Interviewer: What surface does the binder cover?

Designer: A helical face of a HicA family toxin from Alphaproteobacteria, with the neighboring strands and loops. All structures and binding outcomes here are computed predictions, with no measurement behind them.

Interviewer: The target is MARKRSLLARMKANPRADWTIADLQTLCDETGLTITSPGSGSHYKIHSPHLSGILTVPARRPIKPVYVRMLVALCESHLGERGAQE

The starting binder, our first reference, is MSERKKILLAMLELAEAVQNYGEKLENGEPVSNKEIEDIEKKFTEVADMAEEPEHIDFVAFLIRVYINFKAYLRKKKKLKAKIAAVRAKIAAE

Predicted structure:
């Protein structure tokens, strides 16, 4: 049985793919990251309850690969700290 | 000023801000909301200019050490070396 790659693994392997804000929201929901929609602002804010700092992603298409790379970094750090506390 | 020098200067400012943030946390010094907002703006500014893989890798390194204090402690010598390397590139422009 072929093993399905996770969304995180796919984003890490190919940050240049056509990722959408919905994909980022799905990753956050799956991993326990908090994502706050911009409301009247122009940026999404993403953070971990286990980390300091906030990742800010512009609410515009296309999502540049650098932001996907930063989200992958945040998610990997978040999962690493979450696992250590468990 | 050249486009390349602009991104290098922006990368330097961001890296120094991240280093200062990490040092304040290490020393138990307070960090204001304005300082945090300035760092977040600098990340966006550099990210919007970052097209080359090396610039994207640099930003990815900085975000890891910015968001995770344990990572900062492990990598602060590497951060210092990366700052020195960017300074050298700016001087060569």
């Amino acid at each position: 049985m072929a093993r399905k790659r996770s969304l995180l693994a796919r984003m890490k392997a190919n940050p240049r793919a056509d990722w959408t804000i919905a994909d980022l929201q799905t990753l956050c929901d799956e991993t326990g990251l908090t994502i706050t929609s911009p409301g009247s602002g122009s940026h999404y804010k993403i953070h971990s309850p286990h980390l300091s700092g906030i990742l800010t992603v512009p609410a515009r298409r296309p999502i540049k690969p650098v932001y996907v790379r930063m989200l992958v970094a945040l998610c990997e750090s978040h999962l690493g700290e979450r696992g250590a506390q468990e | 000023m050249s486009e390349r020098k602009k991104i290098l200067l922006a990368m330097l400012e961001l890296a120094e801000a991240v280093q200062n943030y990490g040092e304040k946390l290490e020393n138990g010094e307070p960090v204001s909301n304005k300082e945090i907002e300035d760092i977040e703006k600098k990340f966006t500014e550099v990210a919007d200019m970052a097209e080359e893989p090396e610039h994207i890798d640099f930003v990815a390194f900085l975000i890891r050490v910015y968001i995770n204090f344990k990572a900062y402690l492990r990598k602060k010598k590497k951060l210092k070396a990366k700052i020195a390397a960017v300074r050298a590139k700016i001087a060569a422009e």

Take D57N with R64Q. In the binder's third helix, D57 pairs with target R69, while R64 pairs with E76 and rests on A73.

Designer: This mutant is a poorer predicted binder. N57 hydrogen-bonds to R69, and Q64 only grazes S77. Losing both salt bridges probably matters, though their shares can't be separated.

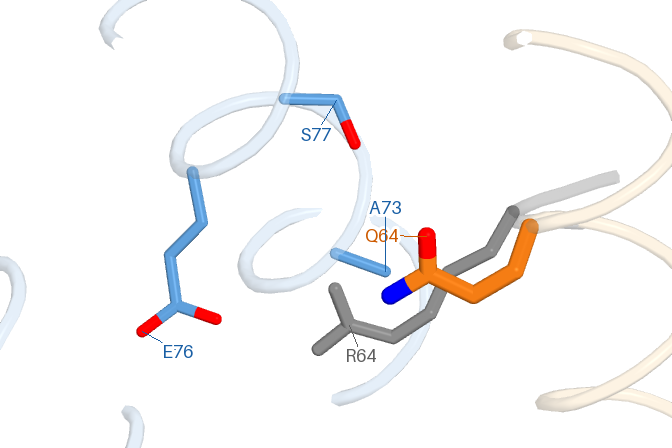
R64Q near target A73, E76 and S77, with the old side chain gray, the new orange and target residues blue. Dashes in these pictures mark polar contacts in a single prediction; some don't hold up in repeat predictions, and the text doesn't count them.

Interviewer: What about A47K? This second-helix alanine lies against target V66 and Y67, with a backbone hydrogen bond to K64.

Designer: Computed binding goes down sharply, and no reliable pose emerges. A long, charged side chain probably cannot fit that snug spot.

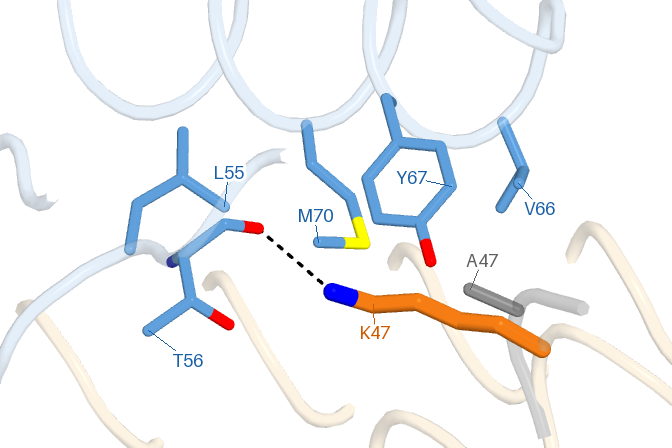
A47K with target L55, T56, V66, Y67 and M70.

Interviewer: And D57E with A60G? D57 pairs with target R69, and nearby A60 brushes R69 and A73.

Designer: The pair is predicted to weaken binding. Neither new residue holds a steady contact. Glutamate's extra length may misplace the charge, or glycine may loosen the helix.

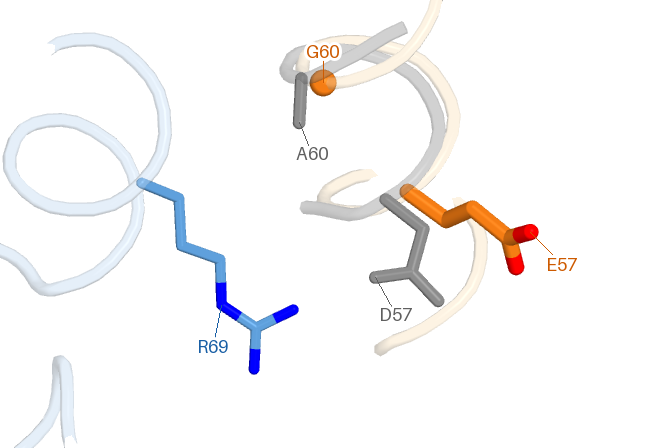
D57E and A60G with target R69.

Interviewer: E40L changes a second-helix residue that forms a salt bridge with target K45 and leans on I54.

Designer: It is computed to be unfavorable. Leucine reaches T56 instead, which apparently doesn't repay the lost contacts.

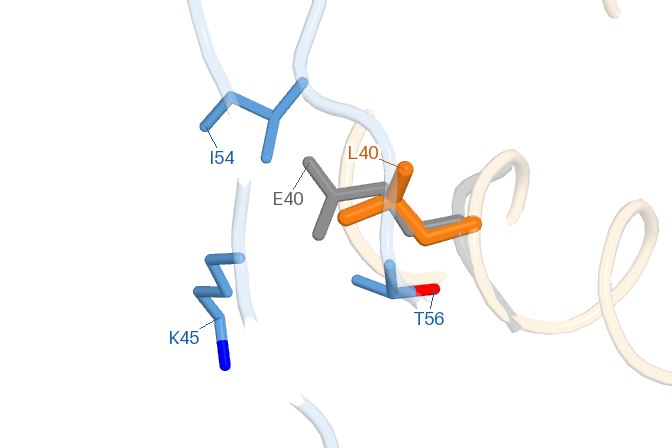
E40L with target K45, I54 and T56.

Interviewer: How about A60T, where alanine just skims target R69 and A73?

Designer: That is a better predicted binder and becomes the reference. Threonine skims the same residues, and binder V59 loosens its contact with V66 and M70, so the contacts don't explain the gain.

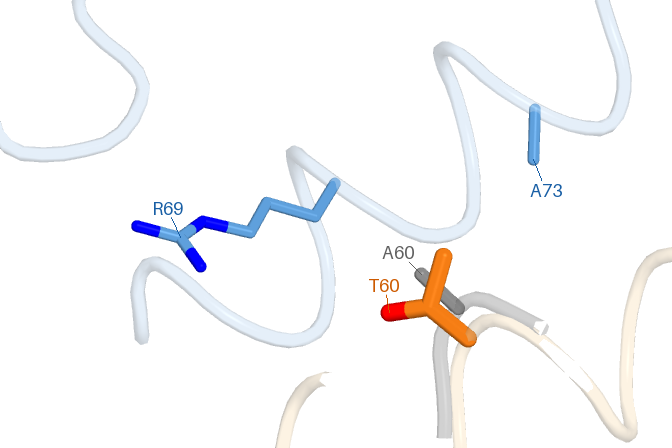
A60T with target R69 and A73.

Interviewer: Next, E40D with D48H. E40 meets target K45 and I54. D48, also in the second helix, pairs with R60 and hydrogen-bonds to Y67 and, through backbone, K64.

Designer: Computed binding goes down steeply. The shorter D40 hardly reaches its neighbors, and H48 keeps only the K64 bond. Two salt bridges vanish, a plausible cause.

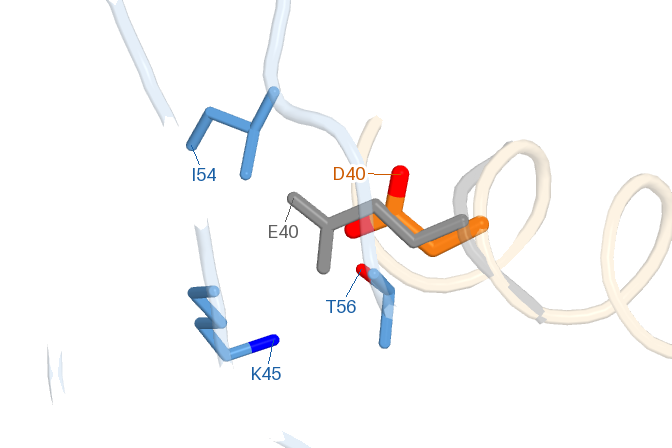
E40D with target K45, I54 and T56.

Interviewer: V59T, in the third helix? The valine now only lightly touches target V66 and M70.

Designer: It is predicted to weaken binding. T59 sits against V66, but the pose shifts and binder I56 loses V66 and R69. A hydroxyl may suit this greasy patch poorly.

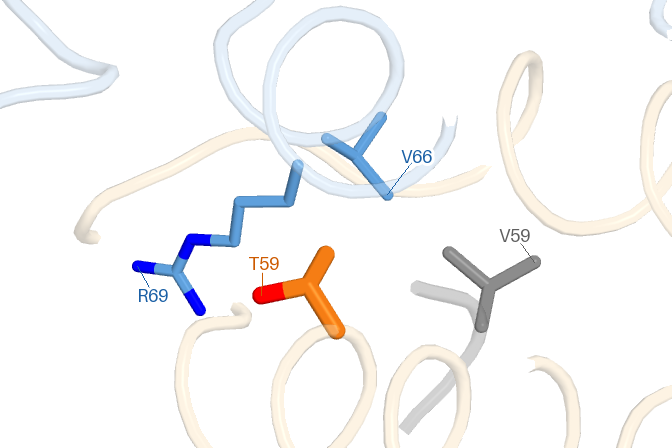
V59T with target V66 and R69, the old binder overlaid on the new pose.

Interviewer: Consider Y21R with A47L. First-helix Y21 grazes target S52 and G53, while A47 nestles against V66 and Y67.

Designer: This is a much poorer predicted binder. R21 bonds to the S52 backbone, but L47 retains only V66, and binder T44 loses its bond to Y67. Crowding at 47 would fit the lysine result, although R21 may contribute.

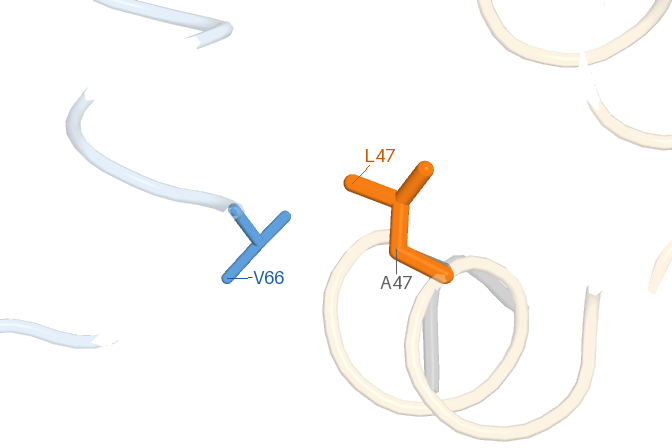
A47L with target V66, the old binder overlaid on the new pose.

Interviewer: What of P53L? That third-helix proline has no steady target contact.

Designer: It is computed to be strongly unfavorable, with no dependable pose. Contacts offer no explanation; perhaps proline shapes the start of the helix.

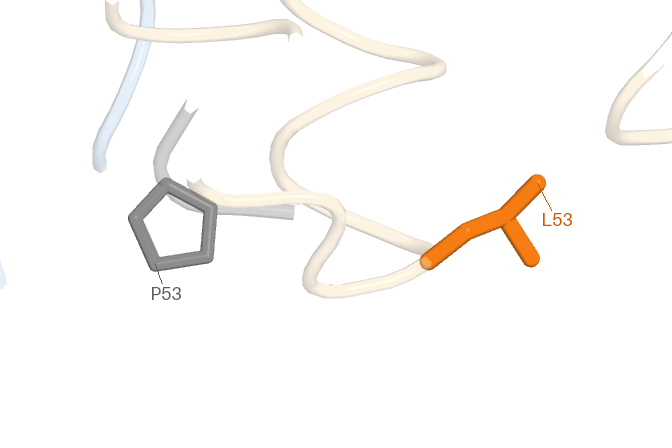
P53L overlaid on the earlier pose, with no target residue close enough to draw.

Interviewer: And Y21S with D48V? Y21 brushes the target's S52 loop, and D48 engages R60, K64 and Y67.

Designer: Computed binding goes down a long way. S21 makes no steady contact, V48 keeps only the K64 backbone bond, and binder E51 loses its salt bridge to K64. Removing an acid beside these basic residues probably hurts, but the edit isn't isolated.

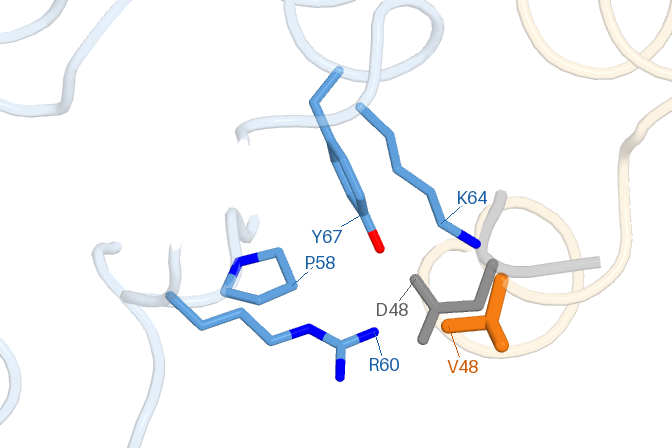
D48V with target P58, R60, K64 and Y67.

Interviewer: I7L and I36K lie in the first and second helices, where neither isoleucine steadily touches the target.

Designer: Together they are predicted to strengthen binding, and both join the reference. Neither new residue makes steady contact, but binder V59 settles back onto V66 and M70. The effect may be indirect, and neither edit can be credited alone.

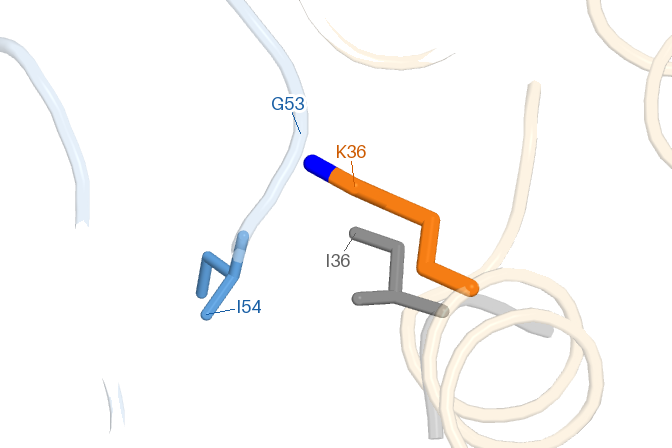
I36K with target G53 and I54.

Interviewer: Now A47F with K70D. A47 lies on target V66 and Y67, and fourth-helix K70 pairs with E81.

Designer: The mutant is a far poorer predicted binder. The pose shifts, F47 lands on R69, and D70 merely brushes S52. Bulk at 47 and reversing the charge that faced E81 are both plausible causes.

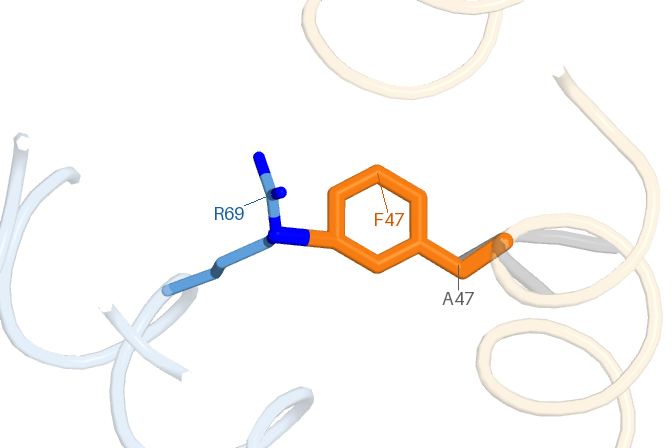
A47F with target R69, the old binder overlaid on the new pose.

Interviewer: F43P with F69Y? Second-helix F43 grazes target M70, and fourth-helix F69 grazes S52.

Designer: They are predicted to weaken binding greatly. Y69 gains a backbone bond with S52 and P43 still grazes M70, but binder A47 loses its K64 bond and V59 loses its packing. Proline may distort the helix.

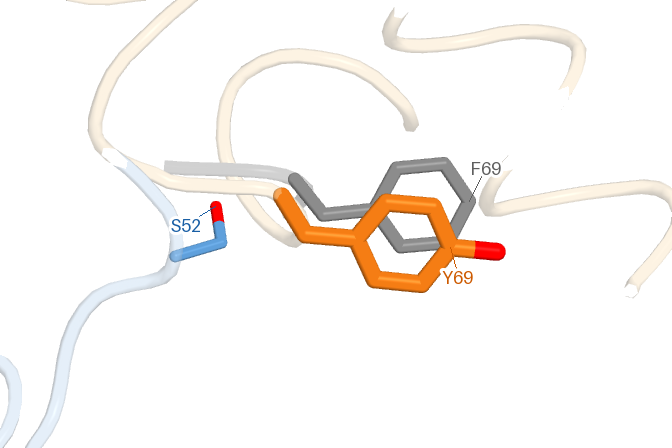
F69Y with target S52.

Interviewer: What about F43W alone, at that light contact with target M70?

Designer: Computed binding goes down heavily. Tryptophan presses on M70, yet binder T44 and A47 lose their bonds to Y67 and K64. As with proline, changing this residue seems to unseat the second helix.

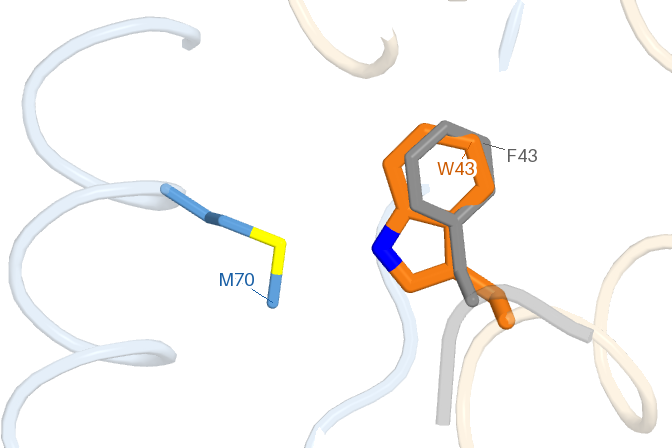
F43W with target M70.

Interviewer: Then V59W with I63W. Both third-helix residues rest on target M70, and V59 also on V66.

Designer: That is computed to be highly unfavorable, and no trustworthy pose appears. Two tryptophans probably overfill the space, though either might be enough.

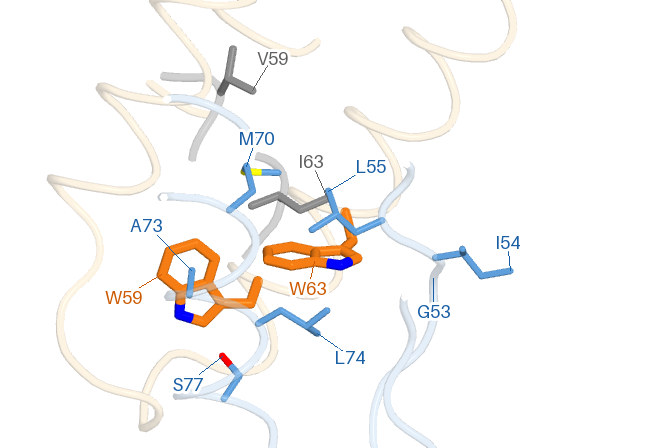
V59W and I63W with target G53, I54, L55, M70, A73, L74 and S77.

Interviewer: And I63F by itself, replacing the isoleucine on target M70?

Designer: Computed binding goes up, making this the reference. Phenylalanine spans L55, M70 and L74, and binder T60 now rests against R69. The flat ring seems to fill a hydrophobic patch that isoleucine only partly covers.

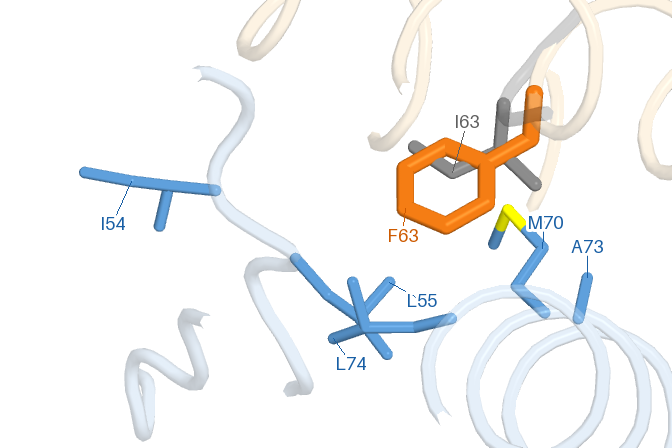
I63F with target I54, L55, M70, A73 and L74.

Interviewer: Which design is best overall?

Designer: That one, carrying I7L, I36K, A60T and I63F. It is a far better predicted binder than the start, with a confidently modelled interface.

Its sequence is MSERKKLLLAMLELAEAVQNYGEKLENGEPVSNKEKEDIEKKFTEVADMAEEPEHIDFVTFLFRVYINFKAYLRKKKKLKAKIAAVRAKIAAE

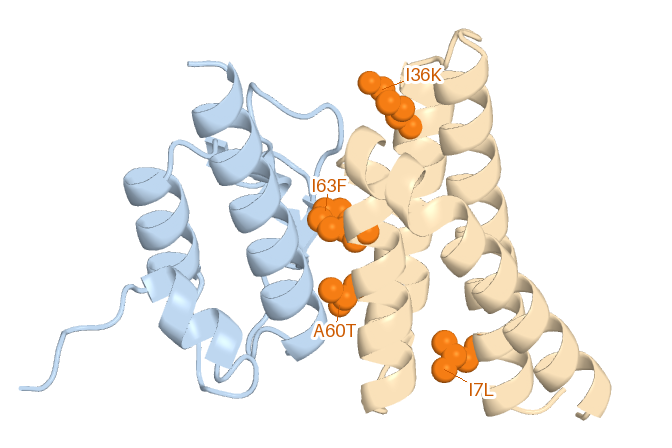
The final complex, with the target pale blue, the binder pale orange and changed side chains as orange spheres.

Interviewer: So what does this target want from a binder?

Designer: The predictions favor a fitted hydrophobic center: binder F63 on target L55, M70 and L74, I56 and V59 on V66, I67 on L74, and a small A47 against V66 and Y67.

Around it, they favor binder acids at 51 and 57 facing target K64 and R69, and bases at 64 and 70 facing E76 and E81. E40 and D48 end up hydrogen-bonding to the I54 backbone and Y67, and T60 is preferred to alanine beside R69. Much of the evidence on charges comes from paired edits, so individual contributions remain uncertain.

They disfavor bulk at 47, a polar threonine at 59, tryptophans at 59 and 63 together, and stripping the peripheral charges. They also favor keeping F43 and P53, although both have little direct contact with the target.